Editing a nanobody against the chaperone CsgH

The target was CsgH from Hymenobacter, a chaperone of curli-like amyloid fiber formation. All structures and outcomes here were computed, so each change in binding is a prediction rather than a measurement.

Target sequence: MLQGGQAPSAPAACQAYLETRLEGNILTLRGQGQNNTAQPLHLRYELITSRQGQAGTSRNAQSGSVTLVPNHKTTLSQTSFNVSPADHYQVHLRLLDSNNHVLAHDSLLQ

Starting nanobody: QVQLVESGGGLVQAGGSLRLSCAASGSISNINRMGWYRQAPGKERELVAAIFRDGSTYYADSVKGRFTISRDNAKNTVYLQMNSLKPEDTAVYYCNFEILRDYSGSSDDGEYWGKGTPVTVSS

This is the structural model for those sequences.
């Protein structure tokens, strides 16, 4: 059976945003969350970076608790690391509820 | 390890005012948010007010116009001026600092909490 029709989704309760900046060989990642509800949201976040370079693959993970207030884009995490021009990297940011359900995510591939 | 120390709580009549203070006992870098939570008996802890690194603020609807958050960044101190107090403001008030995380692998989860200061507003 083919998937039934998809209704337009309701607005998400929150949104995740990744920002990156490369200056020379330093890549800075900033993870942000925005709360689309009228009440504070108490969430967990995960920021996972995978890098593939000539010397192999590496992975960095950050996580923590955060409170997202309405009408504010909250910075969750910021990290910097060296990259080579030939490196490939993948970044995932997730916002999770207390039951570890993913409420929002953003990702970046380079 | 760093401790947050609240002061300024107590007993006050409805309509009165209190000013809460919260200071860190040591150095904290990269503070992203300073905030005040409260917990009344039998209720869940709620965020009352917050002030962010960029100076923007948040207030719960129940306190808007009556409470003012402010800070002294040089002293890593946050204040809550509470005016026009009501019996429903009765709670233990907790200070909370959240840091901008720039490293993973620590046992810290990026927050510091005070032990709380009781506030009782009598009718």
């Amino acid at each position: 059976m083919l998937q039934g029709g998809q209704a337009p989704s309701a607005p998400a309760a929150c949104q995740a945003y990744l920002e990156t900046r490369l200056e020379g060989n330093i890549l800075t990642l900033r993870g942000q969350g925005q709360n689309n509800t009228a009440q504070p949201l108490h969430l967990r976040y995960e920021l996972i970076t995978s890098r593939q370079g000539q010397a192999g693959t590496s992975r960095n993970a950050q996580s923590g608790s955060v409170t997202l207030v309405p009408n504010h884009k909250t910075t969750l995490s910021q990290t910097s690391f060296n990259v080579s021009p030939a490196d490939h990297y993948q970044v995932h940011l997730r916002l999770l509820d207390s039951n570890n359900h993913v409420l929002a995510h953003d990702s970046l591939l380079q | 390890q760093v401790q947050l120390v609240e002061s300024g709580g107590g007993l006050v009549q409805a309509g009165g005012s209190l000013r809460l203070s919260c200071a860190a006992s040591g150095s904290i870098s990269n503070i992203n948010r300073m905030g005040w939570y409260r917990q009344a008996p039998g209720k869940e802890r709620e965020l009352v007010a917050a002030i962010f690194r960029d100076g923007s603020t948040y207030y719960a609807d129940s306190v808007k116009g009556r409470f003012t958050i402010s800070r002294d960044n040089a002293k890593n101190t946050v204040y809550l001026q509470m005016n026009s107090l009501k019996p429903e403001d009765t709670a233990v008030y907790y200070c909370n600092f959240e840091i901008l995380r720039d490293y993973s692998g620590s046992s810290d989860d990026g927050e510091y909490w005070g032990k709380g200061t009781p506030v009782t507003v009598s009718s």

Residues are numbered sequentially along each chain, without an antibody numbering scheme. The starting binder lay across several target strands and their neighboring loops. In CDR3, Leu100 rested on target Thr75, Ser77 and Gln78, while Arg101 hydrogen-bonded to target Tyr45, Ser65 and Gln78. In CDR2, Phe52, Ser56 and Tyr58 covered the target's loop residues Pro40, Val69, Pro70 and His72. CDR1 Asn32 bonded to the backbone of target Thr75, and framework Tyr37 and Leu47 met target Thr67 and Pro40, respectively. This design was the initial running best.

The first design combined Asn32Ser in CDR1 with Ser104Gly in CDR3 and gave a predicted loss. Asn32 had bonded to the backbone of target Thr75, whereas Ser104 had no stable partner. The variant could not be placed reliably, so serine's shorter reach and glycine's flexibility were only possible explanations.

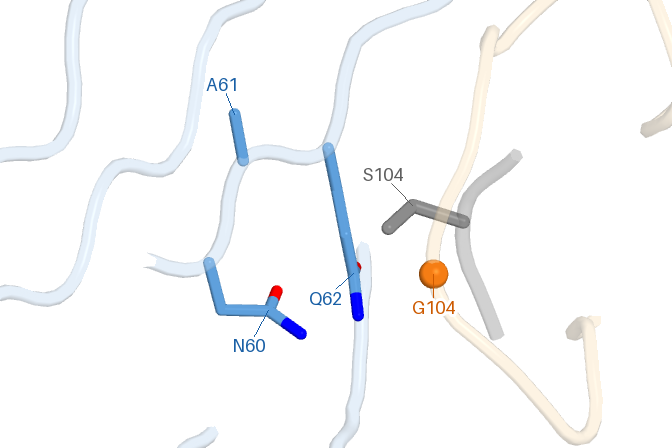
Ser104Gly overlaid on the earlier pose near target Asn60, Ala61 and Gln62, with the old side chain gray, the new one orange and target residues blue. In every panel, a dashed line is a polar contact in that particular model; some don't hold up in repeat predictions, and the text doesn't count them.

Glu98Ile with Tyr103Lys, both in CDR3, also brought a predicted loss. Glu98 had only grazed target Val66 and Thr67, and Tyr103 target Gln62. The new pose was uncertain, and such faint contacts did not explain the result.

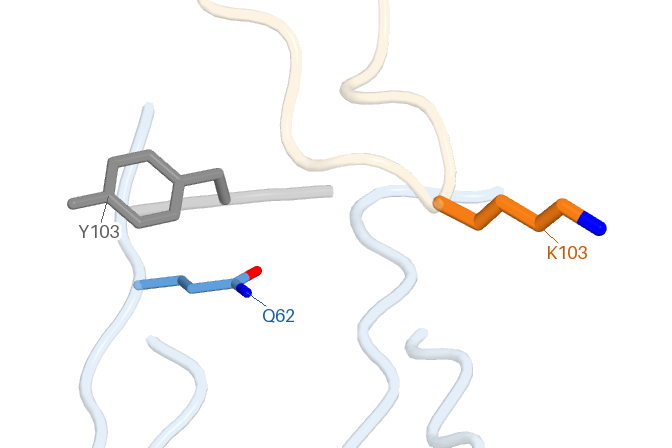
Tyr103Lys overlaid on the earlier pose, with target Gln62.

For the CDR3 pair Leu100Glu and Asp102Glu, the prediction was a loss. Leu100 had lain against target Thr75, Ser77 and Gln78, while Asp102 made only light contact. No dependable pose emerged. Burying a charge in place of leucine may have been costly, but neither edit was tested alone.

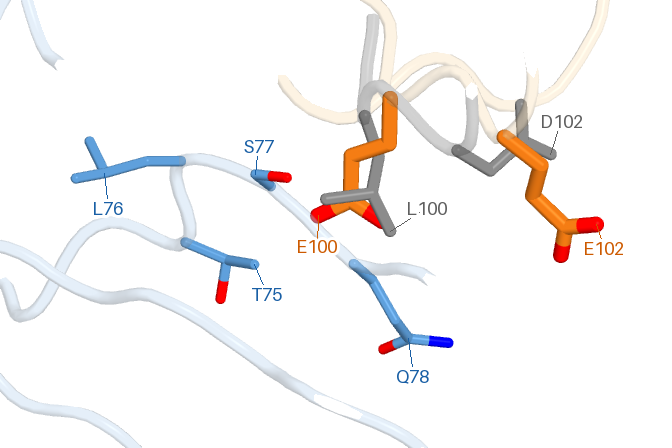
Leu100Glu and Asp102Glu overlaid on the earlier pose, with target Thr75, Leu76, Ser77 and Gln78.

Ser104Lys on its own produced a predicted loss. The serine had no lasting target contact to lose and the variant had no trustworthy placement, leaving the cause unexplained.

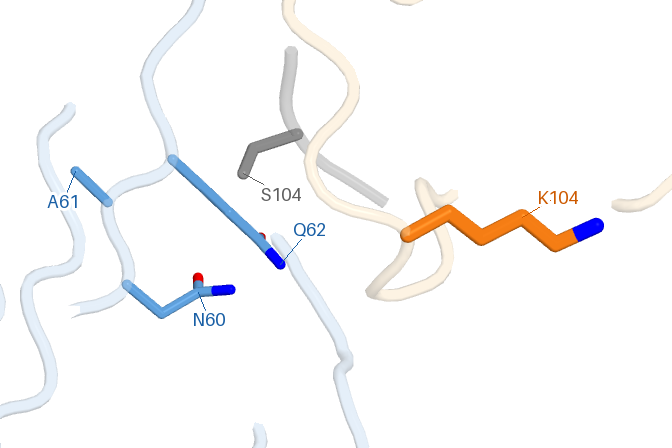
Ser104Lys overlaid on the earlier pose, with target Asn60, Ala61 and Gln62.

Tyr103Phe, which removed just a hydroxyl, was a predicted loss too. The tyrosine had merely brushed target Gln62, and the model was too unsure of the new pose to show what had gone wrong.

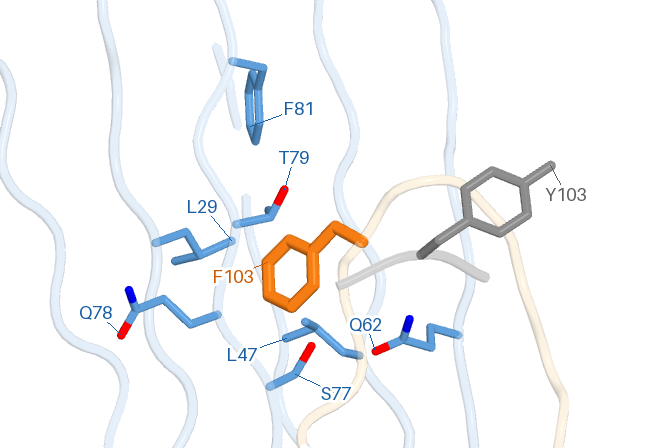
Tyr103Phe with target Leu29, Leu47, Gln62 and Ser77 to Thr79.

Arg33Phe in CDR1 gave a predicted gain. Where arginine had skimmed target Thr67, the phenyl ring packed against it. Binder Glu98 also settled onto target Val66 and Thr67, and Leu100 traded target Gln78 for Leu76. A rigid, nonpolar ring probably suited threonine's methyl group better than a flexible, charged chain did. This design became the running best.

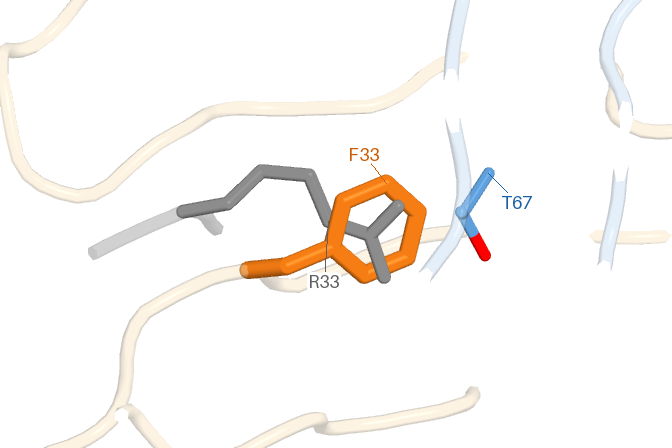
Arg33Phe beside target Thr67.

Glu111Asp, near the end of CDR3, caused a large predicted loss. Glutamate had hydrogen-bonded to target His42 and Ser65 and leaned on the serine. Aspartate holds the same charge closer to the backbone, perhaps awkwardly here, but without a credible pose the size of the loss went unexplained.

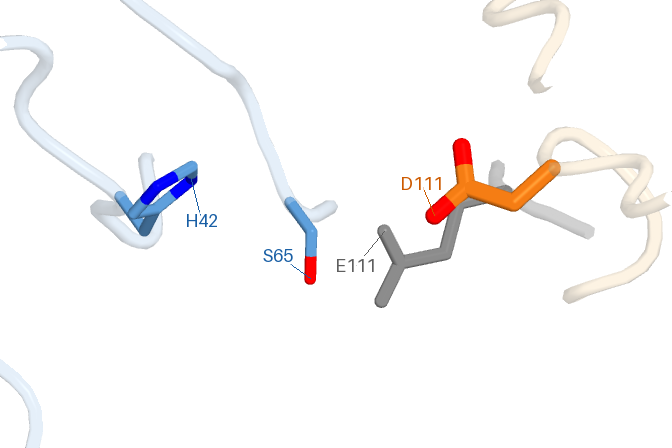
Glu111Asp with target His42 and Ser65.

Tyr103Phe together with Gly105Ser in CDR3 yielded a predicted gain. Tyr103 had by now rested on target Thr79. Phe103 reached further, to target Leu29, Arg30, Leu47, Ser77, Gln78 and Val91, and its backbone bonded to target Asn60, Ser77 and Gln78. Ser105 lightly met target Asn60 to Gln62, where glycine had no regular contact. The ring appeared to have found a hydrophobic site among the strands. Since Tyr103Phe alone had lost on the starting design, it may have needed Ser105, Phe33 or both. Both edits joined the running best.

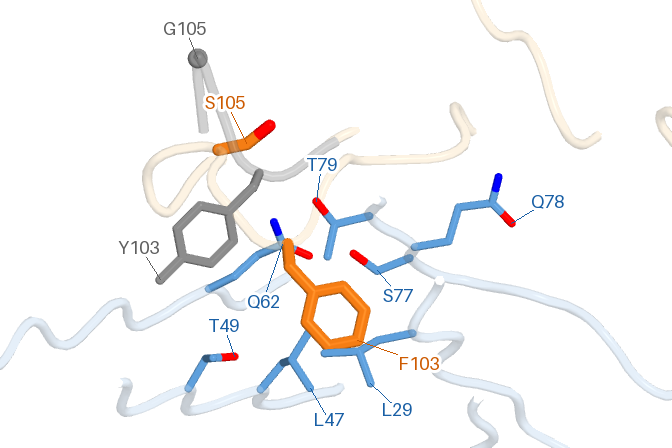
Tyr103Phe and Gly105Ser with target Leu29, Leu47, Thr49, Gln62 and Ser77 to Thr79.

Phe52Leu in CDR2, paired with Ser104Lys, delivered another predicted gain. Leu52 kept the contact with target His72 but gave up Val69, and binder Asp54 gained a hydrogen bond to that histidine. Ser104 had just reached target Asn60, whereas the longer lysine bonded to target Thr79. Lysine had lost here earlier, so its value may have depended on the surrounding edits, though credit could not be divided within the pair. Both were carried into the running best.

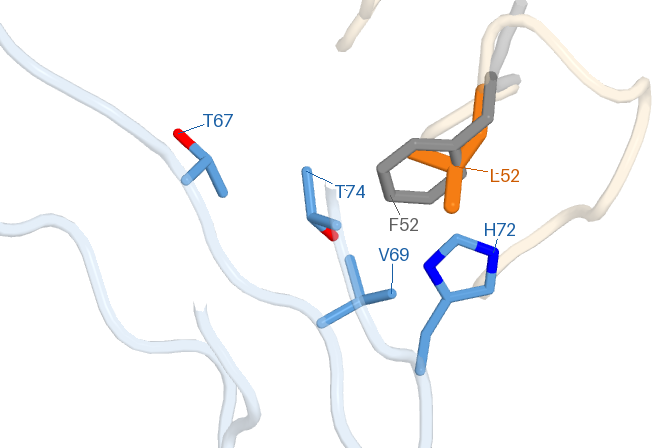
Phe52Leu with target Thr67, Val69, His72 and Thr74.

Asn96Arg at the base of CDR3 left predicted binding about the same. Asparagine had grazed target Thr67, and arginine spread equally light contact over Ser65 to Thr67. Binder Asp102 gained packing on target Thr79 while Glu111 lost its bond to target His42, possibly an even trade. The edit was not kept.

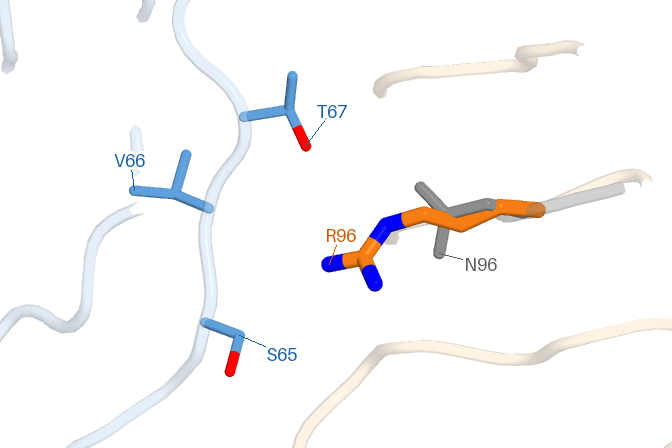
Asn96Arg with target Ser65, Val66 and Thr67.

A predicted loss followed Tyr58Asn in CDR2 with Asp102Glu. Tyr58 had covered target Pro40, Val69 and Pro70, but asparagine retained only the valine. Glu102 lost aspartate's bonds to target Gln62 and Thr79, and Phe103 lost its backbone pairing with target Gln78. A new backbone bond from binder Asp109 to target Ser65 evidently did not compensate. Either the missing ring or the longer acid could have been responsible.

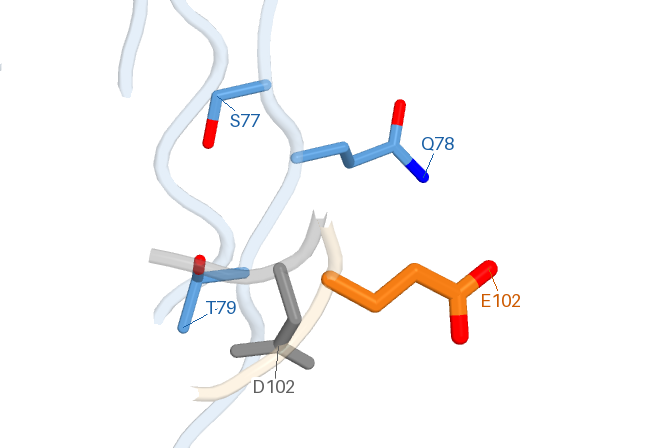
Asp102Glu with target Ser77, Gln78 and Thr79.

Phe103Tyr with Lys104Thr came out as a predicted loss. Tyr103 gave up the extensive packing and backbone bonds of phenylalanine, keeping only glancing contacts. Thr104 lay against target Gln62 instead of bonding to Thr79, and binder Asp109 again bonded to target Ser65. The hydroxyl may have been unwelcome among the target's leucines, although its effect was not isolated.

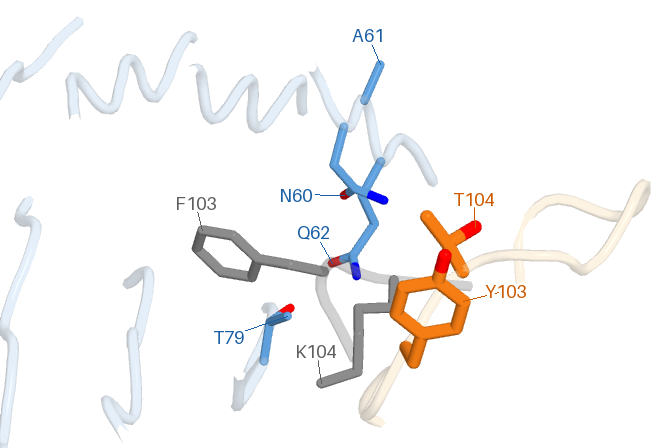
Phe103Tyr and Lys104Thr, with the old binder overlaid on the new pose, near target Asn60, Ala61, Gln62 and Thr79.

Phe33Arg and Lys104Ser restored two starting residues, at a predicted loss. Arg33 again only skimmed target Thr67, and binder Glu98 lost its packing and hydrogen bonds there. Ser104 no longer bonded to target Thr79. This fitted the idea that Phe33 helped seat Glu98, though either reversal could have contributed.

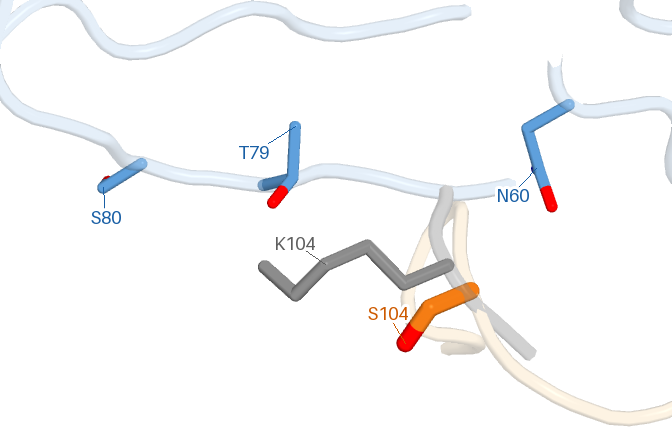
Lys104Ser with target Asn60, Thr79 and Ser80.

Tyr58Phe with Asp102Gln registered a predicted loss. Phe58 covered the same target prolines and valine as tyrosine had. Gln102, however, lost the bonds to target Gln62 and Thr79, and Phe103 again lost its backbone pairing with target Gln78. The contacts thus pointed toward position 102, where both longer side chains had accompanied the same disruption.

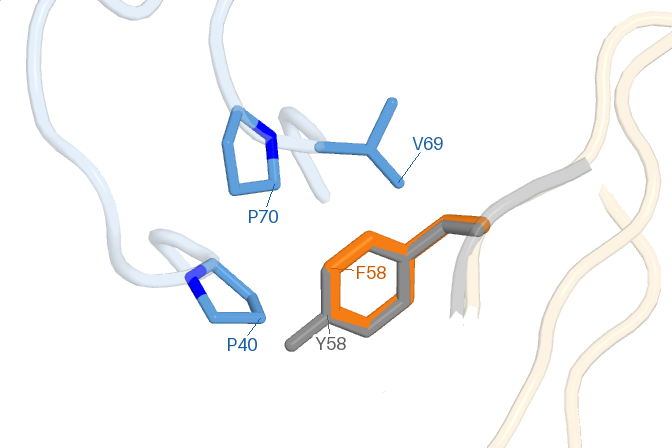
Tyr58Phe with target Pro40, Val69 and Pro70.

Combining Phe33Gln with Ser105Thr led to a predicted loss. Gln33 replaced ring packing on target Thr67 with a hydrogen bond to its backbone. Ser105 had bonded through its own backbone to target Gln62, but Thr105 held no consistent contact. Lost nonpolar packing or a branched residue in the loop might each have mattered.

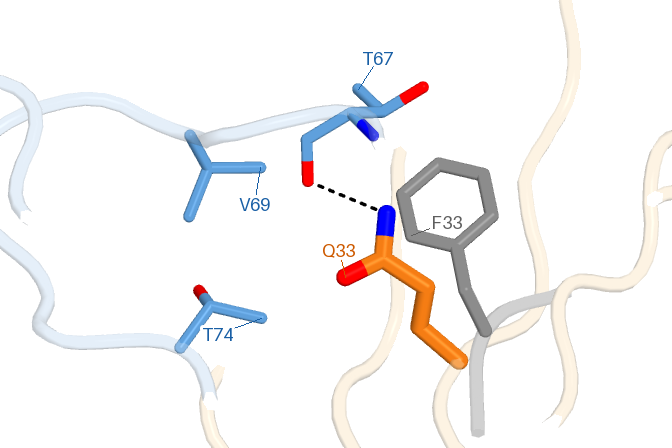
Phe33Gln with target Thr67, Val69 and Thr74.

Phe103Tyr with Lys104Asp likewise meant a predicted loss. Tyrosine left the site around target Leu29 and Leu47 and lay on target Phe81. Asp104 found no partner, and the bonds from binder positions 102 and 104 to target Thr79 both disappeared. Once more tyrosine had not filled the phenylalanine site, though the added charge could also have shifted the loop.

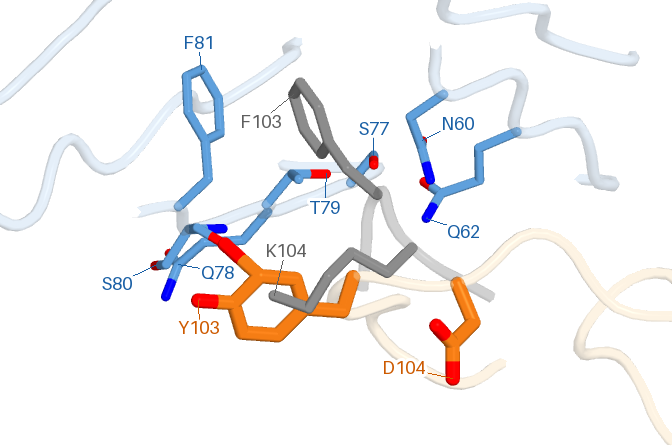
Phe103Tyr and Lys104Asp with target Asn60, Gln62 and Ser77 to Phe81.

Glu111Thr made no appreciable difference to predicted binding. Threonine gave up the hydrogen bonds to target His42 and Ser65 and only brushed the serine. Those bonds therefore seemed dispensable here, and the earlier loss with aspartate probably reflected that particular side chain or the earlier background. The running best kept Glu111.

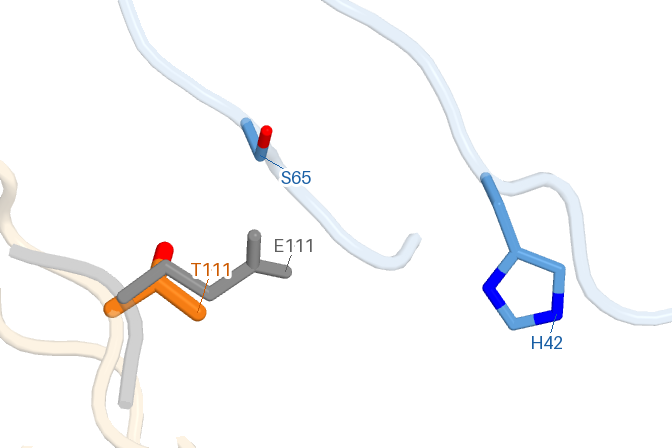
Glu111Thr with target His42 and Ser65.

With Ile99Val in CDR3, predicted binding was essentially unchanged. Both side chains made only marginal contact with target Leu76, so the missing carbon presumably had little to do at the interface. Ile99 stayed.

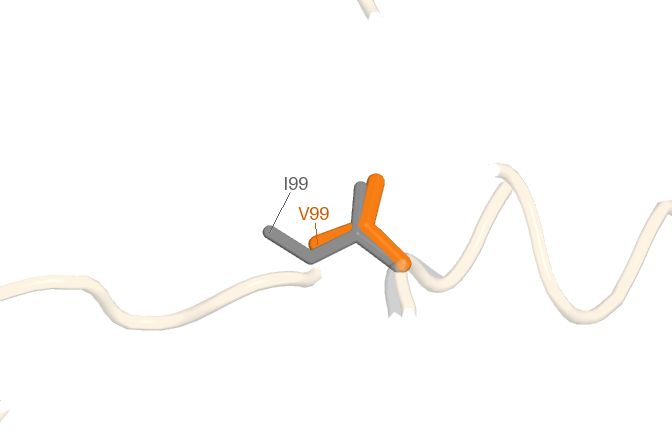
Ile99Val, with no target residue close enough to be drawn.

Leu52Ser with Glu98His resulted in a large predicted loss. Leu52 had rested on target His72. Glu98 had packed against target Val66 and Thr67 and bonded to both the backbone and side chain of the threonine. The variant had no convincing pose. Serine may have been too small and histidine a poor stand-in for the carboxylate, but their shares were unknown.

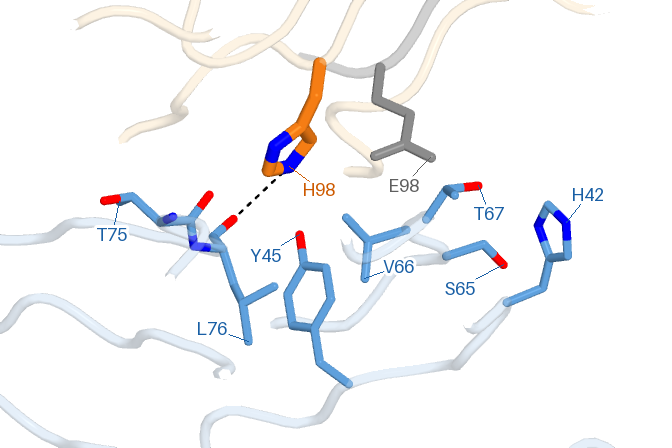
Glu98His with target His42, Tyr45, Ser65 to Thr67, Thr75 and Leu76.

The best design overall carried Arg33Phe, Phe52Leu, Tyr103Phe, Ser104Lys and Gly105Ser. It showed a large predicted gain over the start, with a confidently modelled interface.

Final nanobody: QVQLVESGGGLVQAGGSLRLSCAASGSISNINFMGWYRQAPGKERELVAAILRDGSTYYADSVKGRFTISRDNAKNTVYLQMNSLKPEDTAVYYCNFEILRDFKSSSDDGEYWGKGTPVTVSS

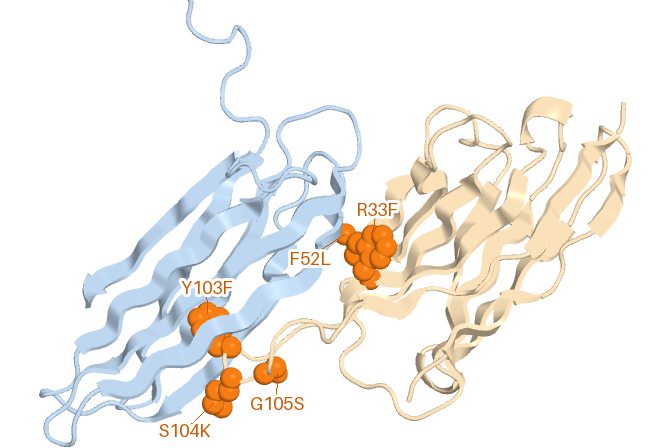
The whole final complex, with the target pale blue, the binder pale orange and side chains that differ from the start as orange spheres.

The predictions favored a CDR3 running along the target strand from Thr75 to Thr79, with binder Leu100 packed against it and the backbone of Arg101 and Phe103 bonded to it. Position 103 was best served by a plain phenyl ring beside target Leu29 and Leu47, accompanied by a short acid at 102, lysine at 104 and serine at 105. Phe103 and Lys104 appeared in gains only alongside other edits. Target Thr67 favored a nonpolar ring at binder position 33 and a hydrogen-bonding glutamate at 98, while the target loops suited leucine at 52 and an aromatic ring at 58.

Position 99 tolerated valine, 96 arginine and 111 threonine, with no predicted benefit. The predictions argued against aspartate at 111 and, on evidence from paired edits, against charge at 100, a longer side chain at 102, tyrosine at 103 in the remodelled loop, polar residues at 33, 52 or 58, and replacing Glu98.